Mutational analysis of an antibody Fv against a zinc finger domain-containing protein

The starting design was an antibody Fv whose heavy chain (HC) and light chain (LC) lay across the loops and one helix of a zinc finger domain-containing protein from Eubacteriales. All structures, and all gains and losses in binding, were computed rather than measured.

Target sequence: MDQVVFCQSCGMPLESDDVKGTEKDGSKSECYCSYCYQNGGFTQDITMDEMIEINLNYLDEWNKGAEQKVTVEQAREQLRQFLPTLKRWQP

Starting design: VH: QVQLVQSGAEVKKPGSSVKVSCKASGYDKTRYNIHWVRQAPGQGLEWIGYIRRKDGYTEYNQKFKDKATITADESTNTAYMELSSLRSEDTAVYYCARDGLPFLYWGQGTLVTVSS VL: DIQMTQSPSTLSASVGDRVTITCSASSSVRYLHWYQQKPGKAPKLLIYTFNKLQSGVPARFSGSGSGTEFTLTISSLQPDDFATYYCHQSNGGRHTFGQGTKVEVK

This is the structural model for those sequences.
Amino acid sequence: MDQVVFCQSCGMPLESDDVKGTEKDGSKSECYCSYCYQNGGFTQDITMDEMIEINLNYLDEWNKGAEQKVTVEQAREQLRQFLPTLKRWQP
Amino acid sequence: QVQLVQSGAEVKKPGSSVKVSCKASGYDKTRYNIHWVRQAPGQGLEWIGYIRRKDGYTEYNQKFKDKATITADESTNTAYMELSSLRSEDTAVYYCARDGLPFLYWGQGTLVTVSS
Amino acid sequence: DIQMTQSPSTLSASVGDRVTITCSASSSVRYLHWYQQKPGKAPKLLIYTFNKLQSGVPARFSGSGSGTEFTLTISSLQPDDFATYYCHQSNGGRHTFGQGTKVEVK
């Protein structure tokens, strides 16, 4: 299986430099995407629960790439397990 | 309850400046950033910019980059927006709004009138 | 920055009508929200992130759309719904409002 690097805020794949956010010095972030992170900080004050709901908006797109499709309820539970492992959402 | 209370209405001469304040009450650790939004009489809403209070970073709509300066005072939990070189077309209601997924919490608005 | 265009600019309607307001973006948006505003008041959130109804907002309001085309629908207009409506997009810390749609009594 190929190793996929994910945004440590929203979980989107960081497939290329053009989807990476920026650090305070302008360099590309290796941890966060451009939607979530600019100039060394997050672009929005949101909660993890709100991030889960944002991710659910893309469920249909994610199911197209998946070998096994999931329901909204199954995806929400998977995100409740996954997002706490990401750097932004850890204590 | 999270509330945003703005400073009162201002009447200014062209060429002067004004500083509008936005004091946040009801502490919310997850929603620190403050946005400013303009509404000229009879017109729509325009986003001016925001301050990321944690590190002082500001981002501006290019239209307002040379007009508005956004700052914050963490000791008083207050954000400020200063408008410089005022002209009659700067007459508008200026709102502050607390950052979040949408803008859920808004100040009451501050009318700035610029006339001779 | 992404441009947001609402249609129509003004809409005349009667109580009980189904009202549809559209918002068109110059490119794909990350998040799209809808607000109601009455004269002299700050905007009030109705719909967030495309189609999620804010707590306390009547179920007659709904949002739909994706990519660049979005719709706010009022299934049966009530007297309290005569107001101006705005769409709002955000993407990477930058924000744009539509120009607004005024819904007024016919």

Numbering is sequential along each chain, and residues without a chain label belong to the target. The HC loops gripped the stretch from Gln38 to Asp45, largely through backbone hydrogen bonds, while HC Leu101 rested against the helix. The LC covered Tyr35 and helical residues from Glu53 to Tyr58. Each round mutated the best design so far, termed the baseline.

1. HC Arg31→Ile and HC Asp99→Gly replaced two residues hydrogen-bonded to the Asp45 backbone, the arginine also pairing with Glu50. Following these mutations, the binder was predicted to bind less tightly. Both new residues only grazed Asp45, and the lost bonds probably outweighed any relief of repulsion between the aspartates.

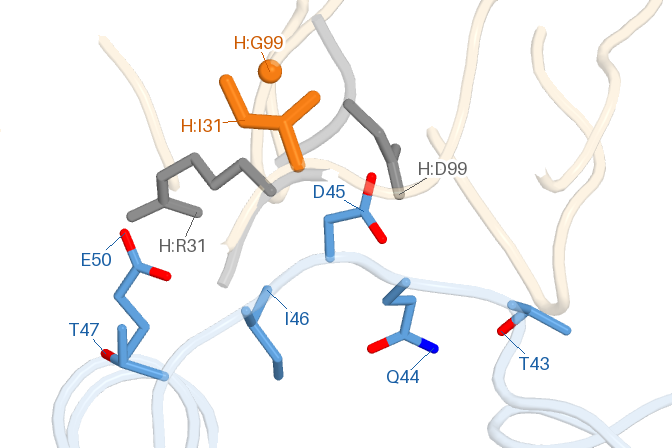
HC Asp99→Gly and HC Arg31→Ile near Asp45 and Glu50, with old side chains gray, new ones orange and target residues blue. Dashes in these pictures mark polar contacts in a single prediction; the description keeps to bonds found in a majority of the models.

2. LC Gly92→Ala and LC Gly93→His enlarged two residues that skimmed Thr43. The pair rendered the modelled binder less potent. The histidine met Gln38 and Thr43, but HC Asn33 and HC Asp99 lost their bonds to Asp45, suggesting that the added bulk shifted the interface.

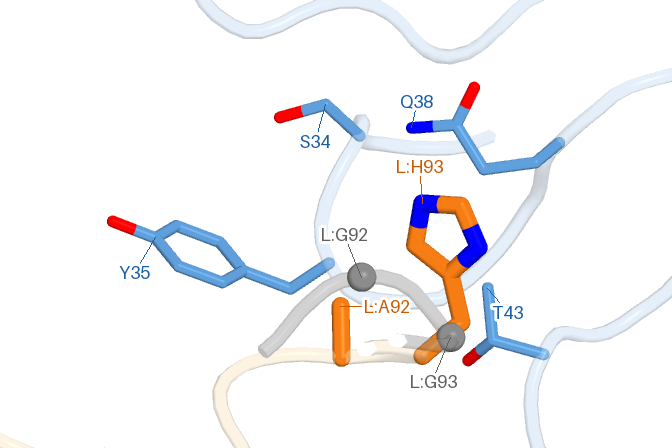
LC Gly92→Ala and LC Gly93→His beside Tyr35, Gln38 and Thr43.

3. HC Arg52→Ile, HC Asp55→Glu, HC Gly100→Pro and LC Thr49→Asn altered residues that respectively bonded to the backbone of the Gln38–Phe42 loop, brushed Asn39, bonded to Gln44 and bonded to Asn57. Their predicted effect was severely detrimental. No reliable pose emerged, but isoleucine's inability to supply the arginine's hydrogen bonds was a plausible contributor.

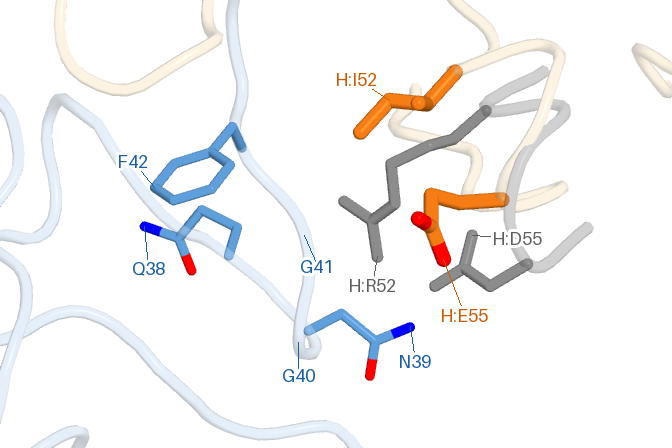
HC Arg52→Ile and HC Asp55→Glu at the Gln38–Phe42 loop.

4. HC Arg31→Phe, HC Asn33→Ile and HC Asp99→Gly changed three partners of Asp45, and LC Gly93→Ser changed a marginal contact with Thr43. Our calculations indicated that the set favored complex formation, and it became the baseline. HC Ile33 lay along Thr43, Gln44 and Asp45, HC Gly99 bonded backbone to backbone with Asp45, and LC Ser93 met Thr43. HC Phe31 only brushed Asp45. Closer packing and reduced repulsion may have acted together, since removing the aspartate had not sufficed in round 1.

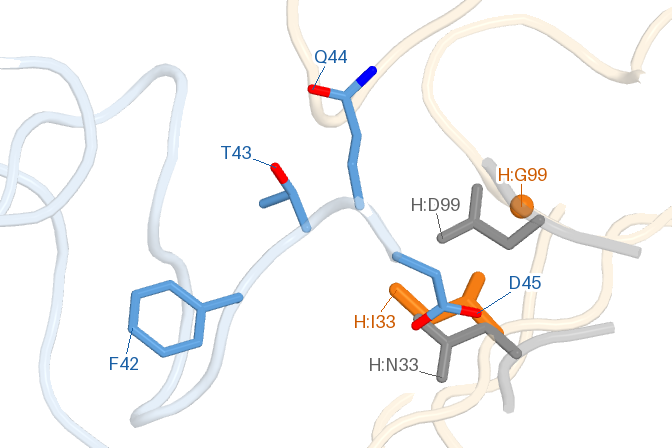
HC Asn33→Ile and HC Asp99→Gly against Thr43, Gln44 and Asp45.

5. HC Phe31→Asp and HC Ile33→Arg introduced charges beside Asp45, while LC Tyr31→His and LC Gly92→Leu altered partners of Ile54 and Thr43. The variant's computed hold on the target was much weaker. It could not be placed with confidence, so contacts offered no explanation.

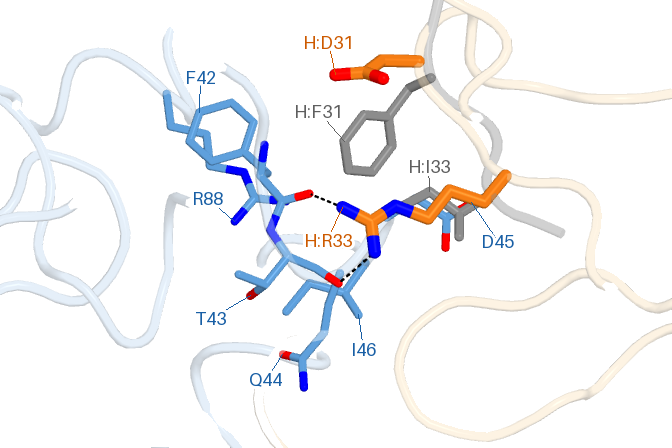
HC Ile33→Arg and HC Phe31→Asp near Thr43, Asp45 and Arg88.

6. HC Phe31→Ser and HC Asp55→Ser replaced a ring at the edge of Asp45 and a carboxylate paired with Lys24. Predicted engagement of the target waned sharply. No dependable pose remained; losing either the nonpolar bulk or the salt bridge might have been responsible.

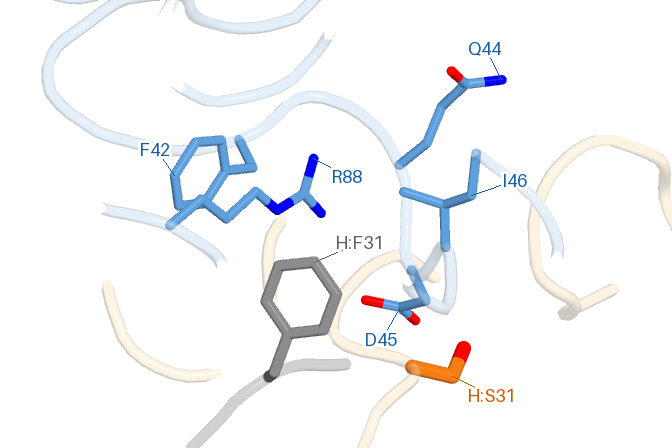
HC Phe31→Ser near Asp45 and Ile46, with the variant superimposed on the earlier pose.

7. HC Phe31→Tyr and LC Asn91→Thr altered residues that grazed Asp45 and lay against Tyr35, respectively. Afterwards, the binder was expected to bind far less tightly. Both replacements packed against those same partners, but the HC Gly99 bond to Asp45 and the LC Thr49 bond to Asn57 disappeared, suggesting a less favorable seating.

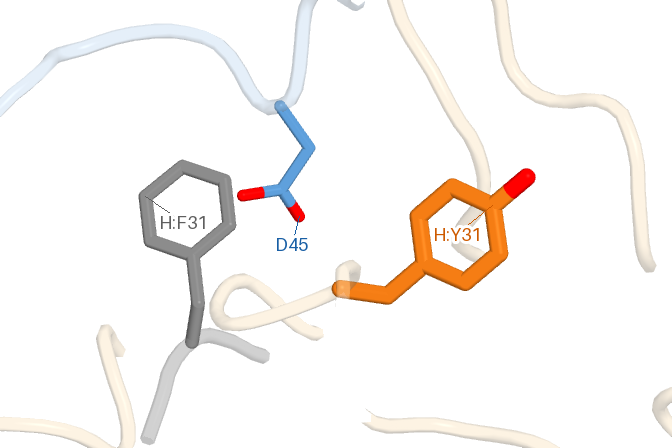
HC Phe31→Tyr beside Asp45, with the earlier binder superimposed on the new pose.

8. LC Tyr31→His changed a ring resting on Ile54, and LC Gly92→Ala changed a residue whose backbone bonded to Thr43. These mutations left the binder less potent in the model. Histidine still reached Ile54, but alanine gave up the bond and took over the Tyr35 contact from LC Asn91, apparently a poor exchange.

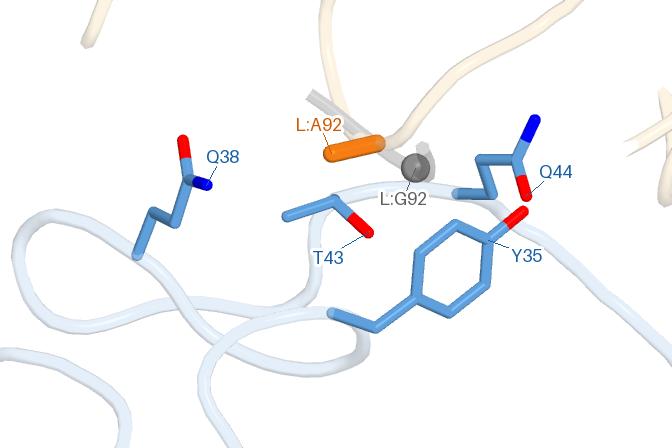
LC Gly92→Ala near Tyr35 and Thr43.

9. HC Phe31→Ile and HC Pro102→Ala replaced one residue that scarcely reached Asp45 and another without a persistent target contact. The computed effect on binding was favorable, and both were carried forward. The contacts were essentially unchanged and did not explain the gain.

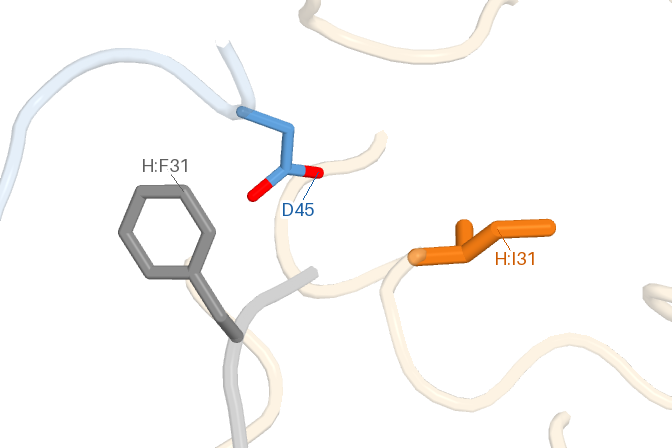
HC Phe31→Ile beside Asp45, with the earlier binder superimposed on the new pose.

10. HC Tyr32→Arg replaced a residue packed and backbone-bonded against Asp45, while HC Tyr50→Phe removed a hydroxyl from a ring that skimmed Thr43. Our calculations indicated that the pair favored the complex, and it entered the baseline. Arginine kept both contacts and added a salt bridge to Asp45, phenylalanine settled against Thr43, and LC Gly92 regained its Thr43 bond. Charge complementarity and closer packing could each have contributed.

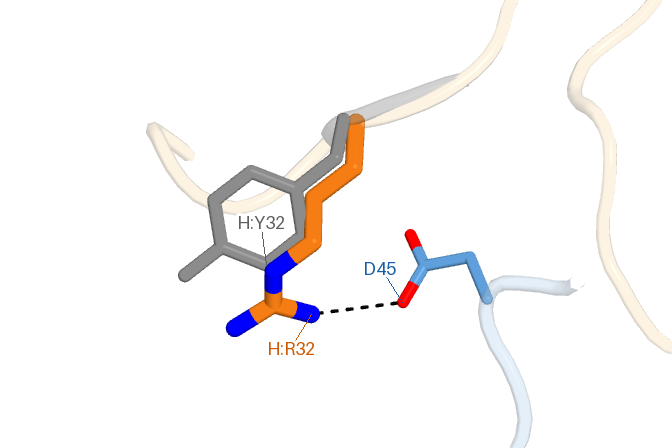
HC Tyr32→Arg beside Asp45.

11. HC Ile33→Asn and LC Ser93→Gly reverted two residues that lay against Thr43, the isoleucine also covering Gln44. Modelled engagement fell steeply. Asparagine formed hydrogen bonds with Thr43 and Asp45, but packing around Thr43 loosened, and HC Arg98 and HC Gly99 lost their respective salt bridge and backbone bond to Asp45. The new polar contacts seemed insufficient compensation.

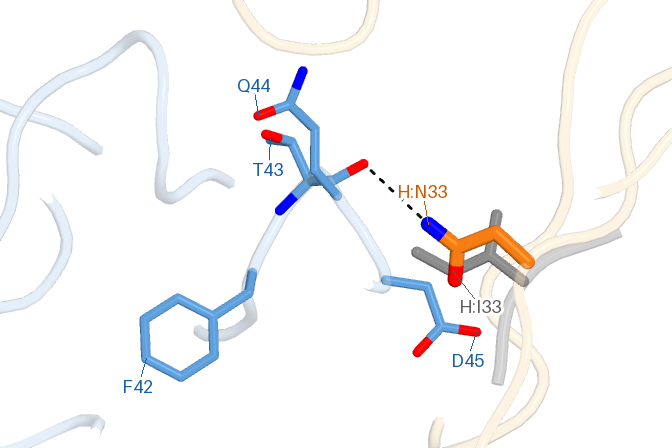
HC Ile33→Asn against Thr43, Gln44 and Asp45.

12. HC Thr30→Pro, at the fringe of Asp45, accompanied HC Leu101→Met and LC Tyr31→Asp, which replaced two partners of Ile54, and LC Gly92→Ala, at the Thr43 bond. Following these mutations, much looser binding was predicted. Methionine missed the leucine's Ile46 contact, aspartate hardly reached Ile54, and alanine lost the bond. Poorer coverage of the nonpolar patch was one likely cause.

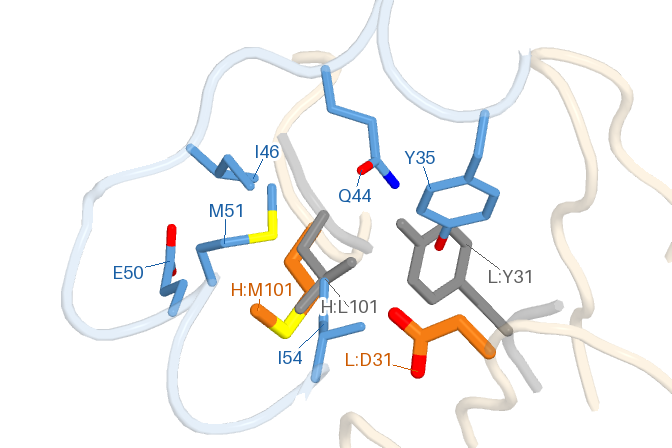
HC Leu101→Met and LC Tyr31→Asp around Ile46, Glu50 and Ile54.

13. HC Leu101→Ser and LC Tyr31→Arg replaced the leucine spanning Ile46, Glu50 and Ile54 and the ring against Ile54. They rendered the binder far less potent by prediction. Arginine retained Ile54 and bonded to Gln44, but serine made only glancing contacts, and two LC bonds to Asn57 vanished. Serine was probably too small and polar for this site.

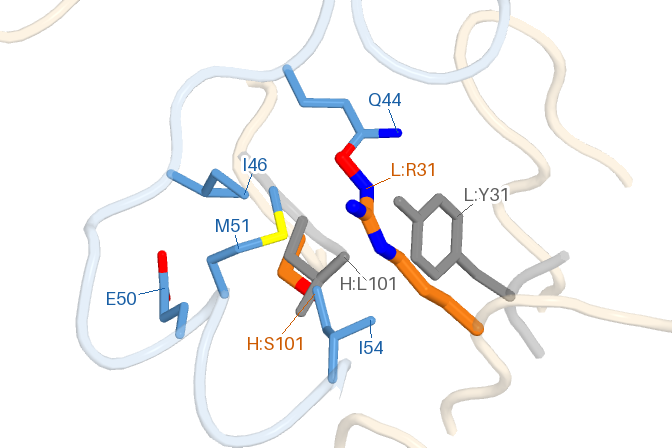
HC Leu101→Ser and LC Tyr31→Arg around Gln44, Ile46 and Ile54.

14. HC Phe50→Gln and LC Gly92→Asn altered a packing partner and a hydrogen-bonding partner of Thr43. The calculated effect was strongly detrimental. Glutamine barely reached Thr43, and asparagine lay against Tyr35 instead, so the cost plausibly came from releasing the threonine on two sides.

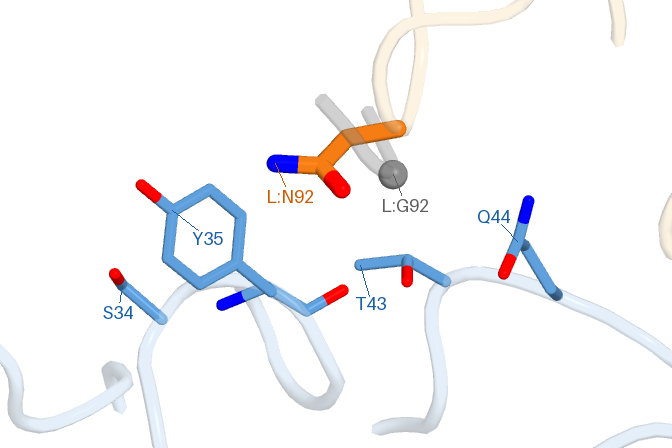
LC Gly92→Asn near Tyr35 and Thr43.

15. HC Leu104→Ser changed a residue with no lasting target contact, and LC Ser93→Gly removed a side chain resting on Thr43. Our calculations indicated that they heavily disfavored complex formation. Glycine only skimmed Thr43, and neighboring LC Gly92 lost its bond there. As in round 11, the serine may have mattered, although a structural role for the leucine was also possible.

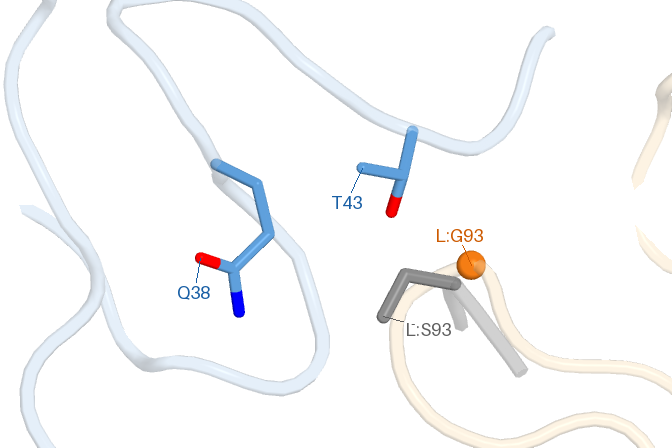
LC Ser93→Gly beside Gln38 and Thr43.

16. HC Leu101→Ala shortened the side chain covering Ile46, Glu50 and Ile54, and LC Gly92→Lys replaced the glycine bonded to Thr43. The binder's predicted hold was far weaker. Alanine no longer reached the helix, while lysine traded the bond for contacts with Ser34 and Tyr35. Both losses probably counted.

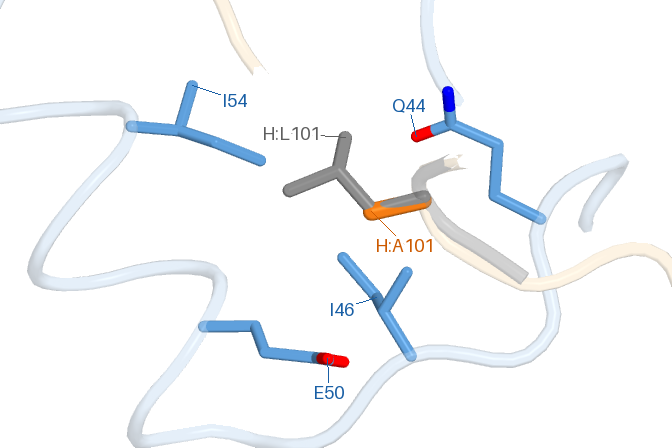
HC Leu101→Ala near Ile46, Glu50 and Ile54.

17. LC Phe50→Tyr extended a ring that brushed Asn57, and LC Gly92→Phe added a ring at the Thr43 bond. Computed engagement waned. Tyrosine packed against Asn57 and phenylalanine against Ser34 and Tyr35, but HC Phe50, LC position 92 and LC Ser93 all lost their grip on Thr43. The added aromatic contacts apparently did not compensate.

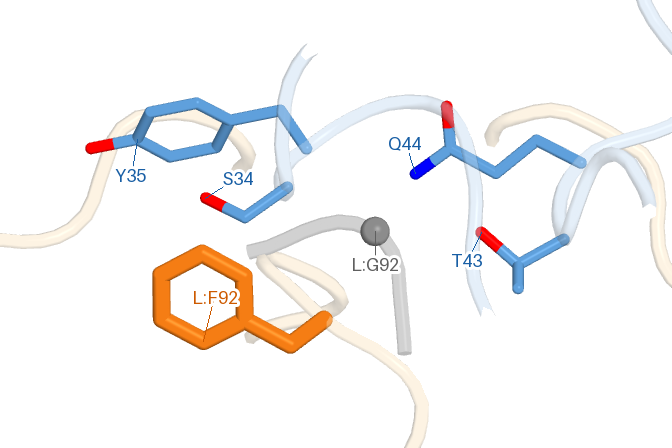
LC Gly92→Phe near Ser34, Tyr35 and Thr43.

The best design was the baseline established in round 10, which was predicted to bind far better than the start. It carried HC Arg31→Ile, HC Tyr32→Arg, HC Asn33→Ile, HC Tyr50→Phe, HC Asp99→Gly, HC Pro102→Ala and LC Gly93→Ser, and its interface was modelled with confidence.

Final design: VH: QVQLVQSGAEVKKPGSSVKVSCKASGYDKTIRIIHWVRQAPGQGLEWIGFIRRKDGYTEYNQKFKDKATITADESTNTAYMELSSLRSEDTAVYYCARGGLAFLYWGQGTLVTVSS VL: DIQMTQSPSTLSASVGDRVTITCSASSSVRYLHWYQQKPGKAPKLLIYTFNKLQSGVPARFSGSGSGTEFTLTISSLQPDDFATYYCHQSNGSRHTFGQGTKVEVK

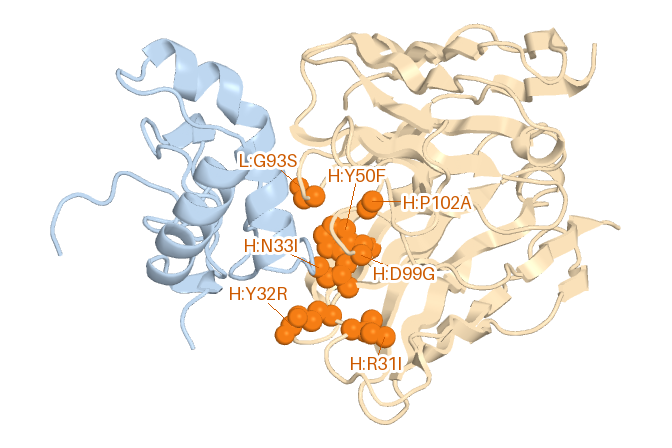
The final complex, with the target pale blue, the binder pale orange and side chains differing from the start as orange spheres.

The predictions favored a binder that met Asp45 with positive charge, from HC Arg32 and HC Arg98, and with the backbone of HC Gly99. Thr43 was best enclosed by nonpolar HC Ile33 and HC Phe50, small LC Ser93 and the backbone of LC Gly92. The Ile46 and Ile54 patch suited aliphatic HC Leu101 and aromatic LC Tyr31. On either side, HC Arg52 donated hydrogen bonds to the Gln38–Phe42 backbone, and LC Thr49 and LC Lys52 made polar contacts with the helix. Because no mutation was tested alone, these preferences remained inferences. On that basis, the predictions argued against polar residues at HC position 31, shrinking HC Leu101, adding any side chain at LC position 92, and gaining peripheral contacts at the expense of Thr43 or Asp45.